Researcher: The target is thioredoxin from Pseudomonas.

Target sequence: MQYVNAVVNDKAEFERELDTPLPVFVVFISTGCAACSDAMPRFIRISDRYKDRAKILILDCERTPGHPSVERIPTLLIYSNQVLLEILPGLAEQALEKAFEQYTQQ

Starting minibinder: NSAEVEKIIREDPRKAVKAIIEALEEARKIYRKIGSEKALRNARIITMYLGILYESLEGESEENLIPIARVMMELIGNSFGEELVERAVELYYQ

This is the structural model for those sequences.
Amino acid sequence: MQYVNAVVNDKAEFERELDTPLPVFVVFISTGCAACSDAMPRFIRISDRYKDRAKILILDCERTPGHPSVERIPTLLIYSNQVLLEILPGLAEQALEKAFEQYTQQ
Amino acid sequence: NSAEVEKIIREDPRKAVKAIIEALEEARKIYRKIGSEKALRNARIITMYLGILYESLEGESEENLIPIARVMMELIGNSFGEELVERAVELYYQ
């Protein structure tokens, strides 16, 4: 499993992080976000189960270039082959488990 | 080394999380004293990681702290270098 720093400096850097045969799970959060602090322990715990089958990016929305599809935090974006497949705001546990199972299959 | 990290996480995950927190707090003080734009960016990332860890200590079972500590050790190693991971292991043994 590869975890990337929470900061991506520009769009080209973000697109380079998507250049992988693995599905990429990108979660946007920020400091001082109570909903983020509440949700992130479960996101991290669940993501550990998939460490060999997924790439995880935890991005600080205050420092990372804006994403047009992210209107609130926390939000999970799921990419495969550099194509955005799903947008999941809220990080509810059941939704996370379903998404990880669905998008990490061969 | 990664074997020692896994050992302390399984042995006492709550203590391991507390050691990670202490290492991060030390590193944040150093970055804030340096004060460069990059250092202050690192201090903000540390503050974000600390929020996750504090919430985990308050709300997660010891069993659930194991995967959290494992992921956080990888994140801090990737973000700030293996020396910080080694520091957390040192603090665990204090």

Modeller: All structures and binding changes here are computed predictions, not measurements.

Researcher: Does the binder swap Val71Phe weaken or strengthen association with the target?

Modeller: It is predicted to strengthen it. On the binder's fourth helix, valine touches target Tyr3, Ile44 and Asp48. Phenylalanine leaves Asp48 and reaches strand residues Ile56 and Ile58, probably filling that hydrophobic patch better. This mutant becomes the template, the design that further swaps build on.

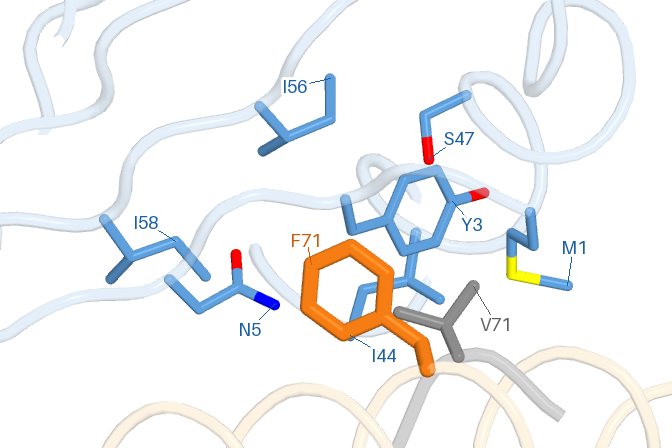
Val71Phe, with the old side chain gray, the new one orange, and target residues including Tyr3, Ile44, Ile56 and Ile58 blue. In every panel, a dashed line is a polar contact in that particular model; the text goes by what most predictions agree on, which may be fewer bonds.

Researcher: Tell me plainly whether Arg41Leu helps or harms binding.

Modeller: Neither, really, in the prediction. Leucine keeps this third-helix position against target Arg63 while removing a pairing of positive charges. That repulsion apparently costs little, and the template keeps arginine.

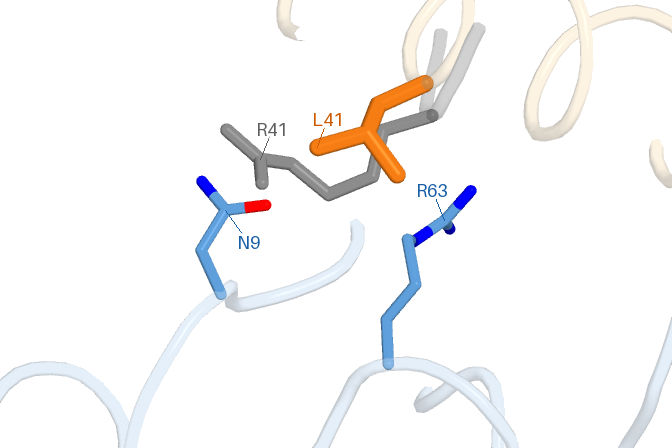
Arg41Leu beside target Asn9 and Arg63.

Researcher: Does Met48Ile with Glu74Ser sacrifice binding strength?

Modeller: Yes, predicted strength drops. On the third helix, isoleucine keeps methionine's contacts with target Ile29 and Ser30 and adds Thr31 and Asp60. But serine, on the fourth, loses glutamate's hydrogen bond to the target Tyr3 backbone, and binder Arg44 loses its backbone bond to target Thr31. Either swap could be responsible.

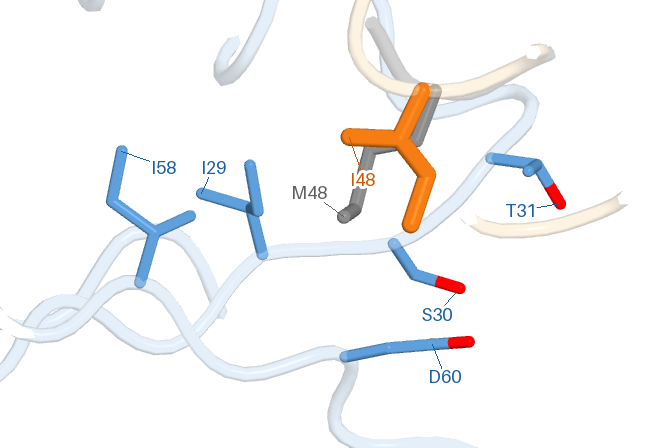
Met48Ile among target Ile29, Ser30, Thr31 and Asp60.

Researcher: Is Glu74Ser with Ser79Thr better, worse or the same as the template?

Modeller: Worse, as modelled. The bond to target Tyr3 disappears again. Binder Ser79 only grazes target Asn5 and Val7, and threonine merely brushes Val7, so its extra methyl seems to offer no compensation.

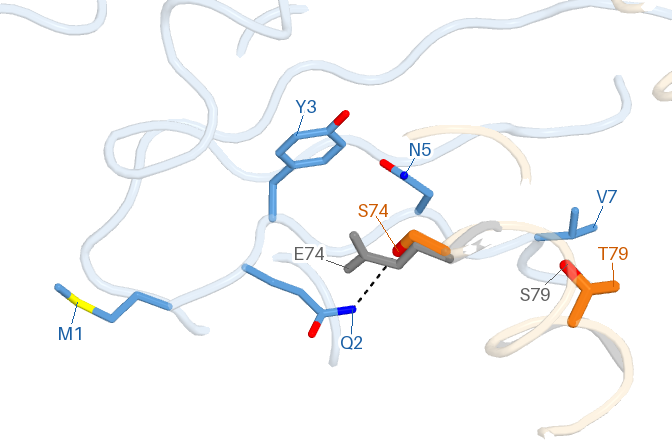
Glu74Ser and Ser79Thr near target Gln2, Tyr3, Asn5 and Val7.

Researcher: Do Pro67Tyr and Phe71Tyr weaken or strengthen the association?

Modeller: They greatly weaken it in the prediction, leaving no reliable bound arrangement. In the template, fourth-helix Pro67 rests against target Asp48 and Phe71 sits among the target's isoleucines. Added bulk at 67 or a buried hydroxyl at 71 could interfere, but neither is isolated.

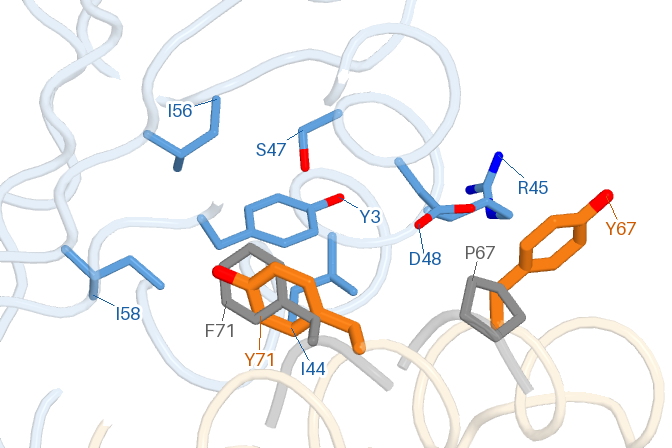
Pro67Tyr and Phe71Tyr with target Ile44, Asp48, Ile56 and Ile58.

Researcher: Does Arg44Ile with Phe71Tyr help or harm?

Modeller: It harms predicted binding severely, and the binder cannot be placed with confidence. The template's third-helix Arg44 forms a salt bridge with target Glu62, which isoleucine cannot make. Tyrosine at 71 is again a suspect.

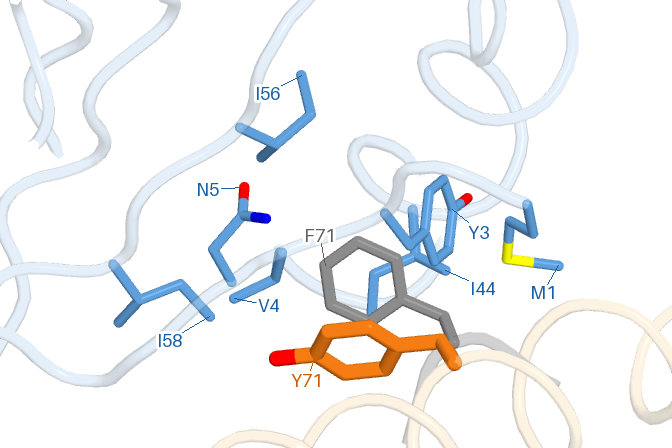
Phe71Tyr amid target Tyr3, Ile44, Ile56 and Ile58.

Researcher: Does Glu74Ser alone sacrifice strength?

Modeller: Yes, computed binding is weaker. Serine still touches target Tyr3 but loses the hydrogen bond to its backbone, presumably being too short. This swap may therefore explain the losses in both earlier pairs containing it.

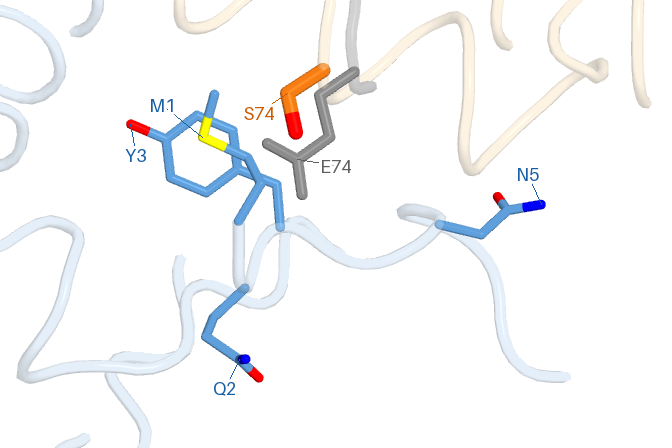
Glu74Ser beside target Gln2 and Tyr3.

Researcher: How does the mutant with Ile45Lys, Gly51Ala, Pro67Arg and Phe71Met compare with the template?

Modeller: It is predicted to be far worse, with no trustworthy docking. The template's third-helix Ile45 touches target Val7, and its Gly51 skims target Ser37. The swaps put charges at nonpolar contact positions 45 and 67 and remove the ring at 71, but their effects cannot be separated.

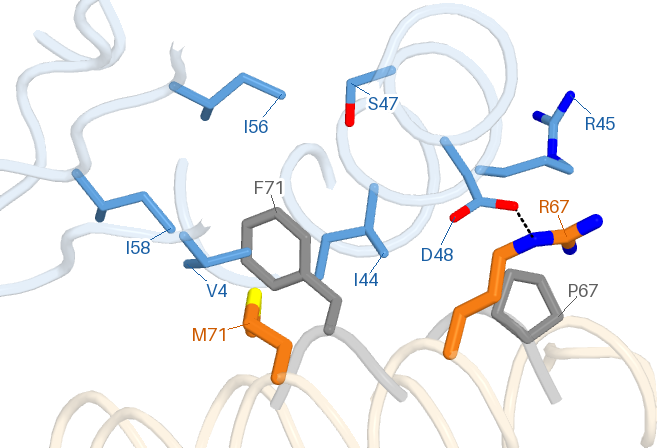
Phe71Met and Pro67Arg near target Ile44, Arg45, Asp48 and Ile56.

Researcher: Do Met48Thr, Ser56Phe, Phe71Trp and Glu74Asp weaken or strengthen the association?

Modeller: They weaken it sharply in the model, and the new contacts are too uncertain to read. Shorter side chains at 48 and 74 might fall short of target Ile29 and Tyr3. Bulky rings might crowd the isoleucine patch at 71, or target Pro41, which third-helix Ser56 only brushes.

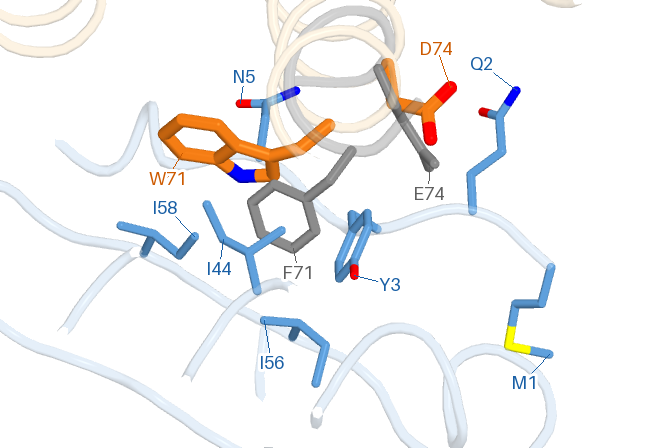
Phe71Trp and Glu74Asp with target Tyr3, Ile44, Ile56 and Ile58.

Researcher: Plainly, does Met48Tyr with Phe71Tyr help or harm?

Modeller: It does great harm to predicted binding. Binder Tyr48 keeps target Ile29 and trades Ser30 for Thr31, Cys36 and Ser37, while binder Tyr71 loses target Ile56. Binder Arg44 also loses its bonds to target Thr31 and Glu62. Every mutant so far with Tyr71 fares badly, suggesting its hydroxyl suits the hydrophobic patch poorly, though it never appears alone.

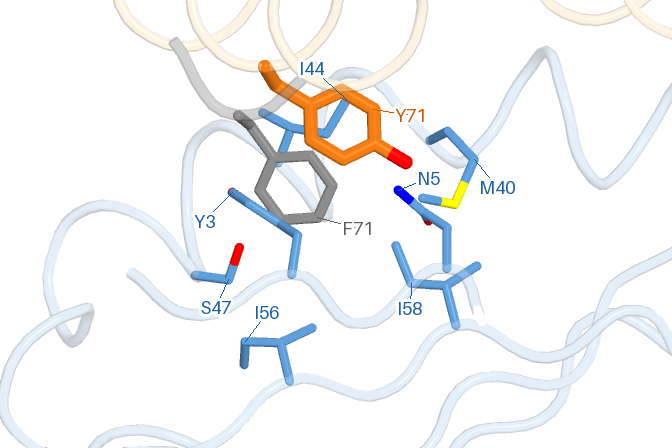
Phe71Tyr near target Tyr3, Met40, Ile44, Ile56 and Ile58.

Researcher: Do Met48Ser, Ile52Met, Glu74Val and Leu75Tyr sacrifice strength?

Modeller: Yes, a great deal by prediction, and no dependable complex emerges. Valine cannot make glutamate's bond to target Tyr3, and serine offers target Ile29 little nonpolar surface. Changing binder Ile52, which meets target Met40, or enlarging binder Leu75 near target Asn5 and Ile58 may also contribute.

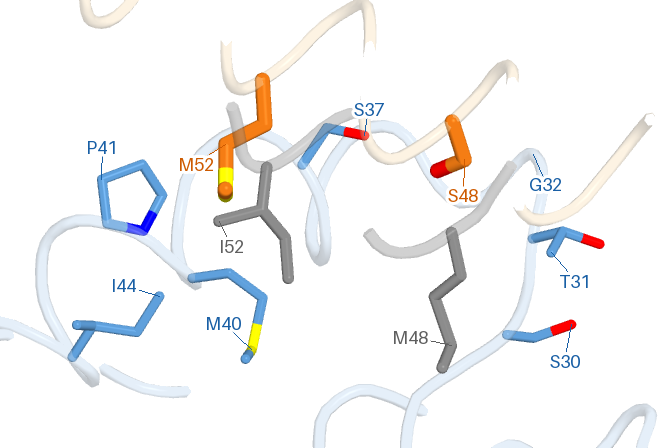
Met48Ser and Ile52Met near target Ser30, Thr31, Met40 and Pro41.

Researcher: Is the mutant with Ala16Met, Met48Ile, Tyr49Met and Glu55Arg better, worse or the same?

Modeller: Better, as predicted, and it becomes the template. On the third helix, Glu55 sits close to the similarly negative target Asp38, whereas arginine forms a salt bridge with it. Binder Ile48 again adds target Thr31 and Asp60. Neither Met49 nor second-helix Met16 touches the target consistently. Charge matching and broader packing plausibly outweigh losses such as the salt bridge from binder Glu60 to target Arg45, but no single swap can take the credit.

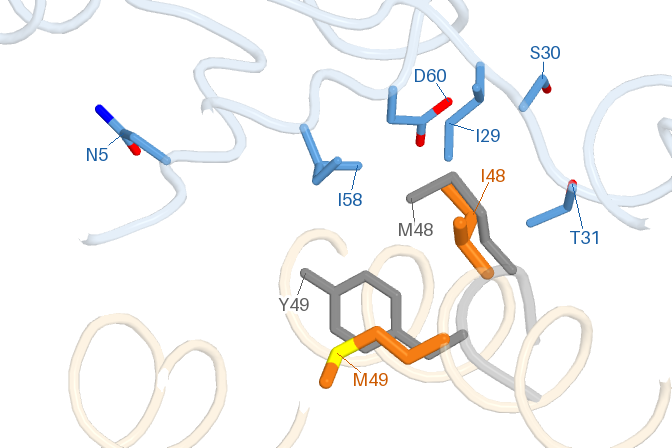
Met48Ile and Tyr49Met with target Asn5, Ile29, Thr31 and Asp60.

Researcher: Do Asn42Tyr and Asn64Asp weaken or strengthen the association?

Modeller: They strengthen it in the model, and both join the template. Third-helix Asn42 has no lasting contact, while tyrosine reaches target Val8. Binder Arg41 gains a hydrogen bond to the target Asn9 backbone, and binder Arg44 gains one to target Ser30. Fourth-helix Asp64 lies against target Arg45 as asparagine does; its charge may suit that neighbour, though no salt bridge appears. Either swap could drive the gain.

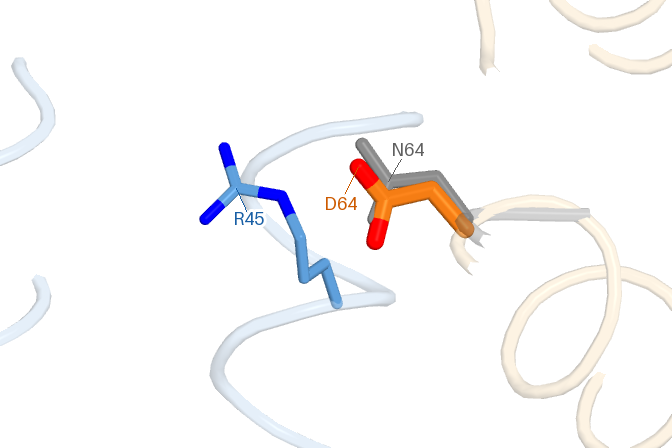
Asn64Asp beside target Arg45.

Researcher: Does Arg41Leu with Ile76Met help or harm?

Modeller: Neither, by prediction, so the template stays. Leucine loses arginine's hydrogen bonds to the backbone of target Val8 and Asn9 but still touches Val8 and Arg63, suggesting those bonds are dispensable. Position 76, on the fourth helix, makes no consistent target contact either way.

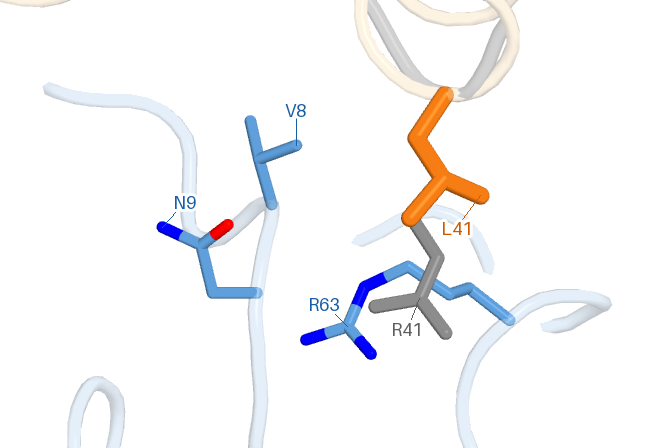
Arg41Leu with target Val8, Asn9 and Arg63.

Researcher: Does Ser56Phe with Asn78Met sacrifice strength?

Modeller: Yes, the expected loss is large. Phenylalanine settles against target Pro41. On the fourth helix, methionine touches target Val4 but cannot replace asparagine's hydrogen bond to its backbone. Binder Arg41 and Tyr42 also stop packing against target Val8, so either swap may disturb the wider fit.

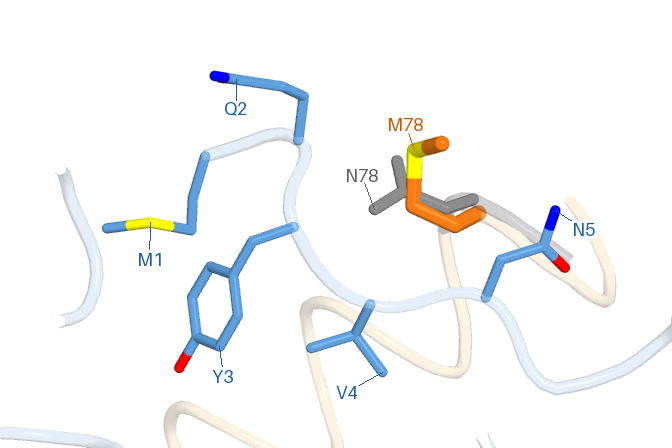
Asn78Met along target Gln2, Tyr3 and Val4.

Researcher: Is Tyr42Leu with Leu75Ser better, worse or the same as the template?

Modeller: Worse, in the prediction. Binder Leu42 loses tyrosine's contact with target Val8. Fourth-helix Leu75 lies along target strand residues Val4, Asn5 and Ala6, whereas serine only grazes Tyr3. Both smaller side chains give up packing, so both may matter.

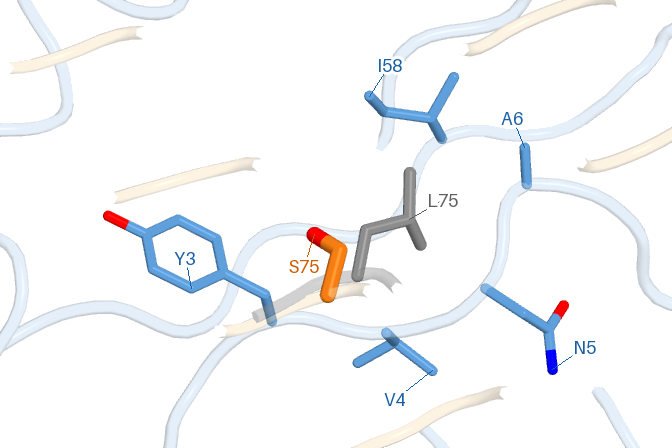
Leu75Ser near target Tyr3, Val4, Asn5 and Ala6.

Researcher: Do Lys38Arg, Tyr42Asn, Phe71Ile and Leu75Ile weaken or strengthen the association?

Modeller: They are predicted to weaken it greatly. On the third helix, Arg38 loses lysine's faint touch on target Asn9, and Asn42 loses target Val8. Binder Ile71 meets target Asn5 and Ile44 but misses Ile56 and Ile58, while binder Ile75 shifts to target Asn5 and Val7. Losing the aromatic rings is a plausible cause, though not an isolated one.

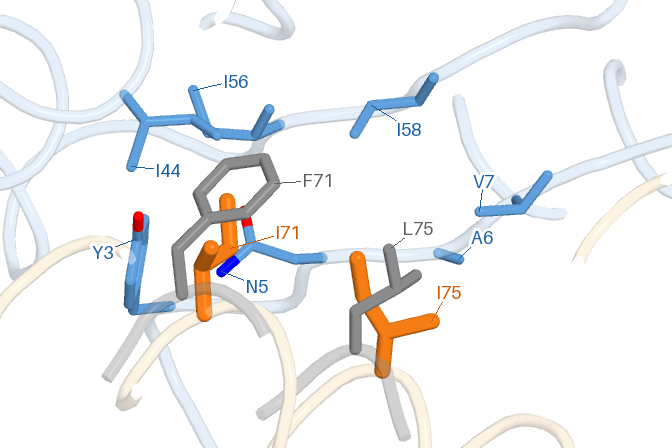
Phe71Ile and Leu75Ile with target Asn5, Val7, Ile44, Ile56 and Ile58.

Researcher: Which design is best overall?

Modeller: The template carrying Ala16Met, Asn42Tyr, Met48Ile, Tyr49Met, Glu55Arg, Asn64Asp and Val71Phe. It is predicted to bind far better than the start, with a confidently modelled interface.

Final sequence: NSAEVEKIIREDPRKMVKAIIEALEEARKIYRKIGSEKALRYARIITIMLGILYRSLEGESEEDLIPIARFMMELIGNSFGEELVERAVELYYQ

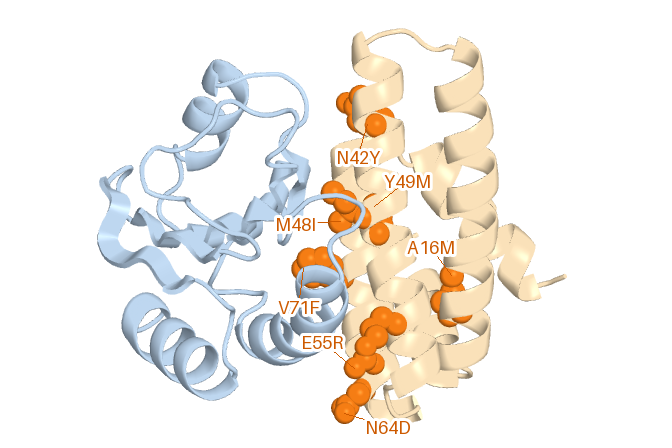
The final complex, with the target pale blue, the binder pale orange and side chains that differ from the start as orange spheres.

Researcher: What does this target want from a binder?

Modeller: The predictions most clearly favor phenylalanine at binder position 71, against target Tyr3, Ile44, Ile56 and Ile58. They also favor glutamate over serine at 74, although its hydrogen bond to target Tyr3 is absent from the final complex.

Evidence from combined swaps is less certain. It favors binder Leu75 and Asn78 for packing and backbone bonding along the target's first strand, Ile48 against target Ile29 through Thr31, and Tyr42 on target Val8. It also favors complementary charges, with binder Arg55 facing target Asp38, Arg44 facing target Asp60 and Glu62, and perhaps Asp64 beside target Arg45. Binder position 41 accepts arginine or leucine.

The predictions argue against trading hydrophobic contacts for small polar side chains, and for caution with extra bulk at binder positions 56 and 67. Above all, they favor keeping Phe71: every mutant replacing it, whether with tyrosine, tryptophan, methionine or isoleucine, fares far worse, though always alongside other swaps.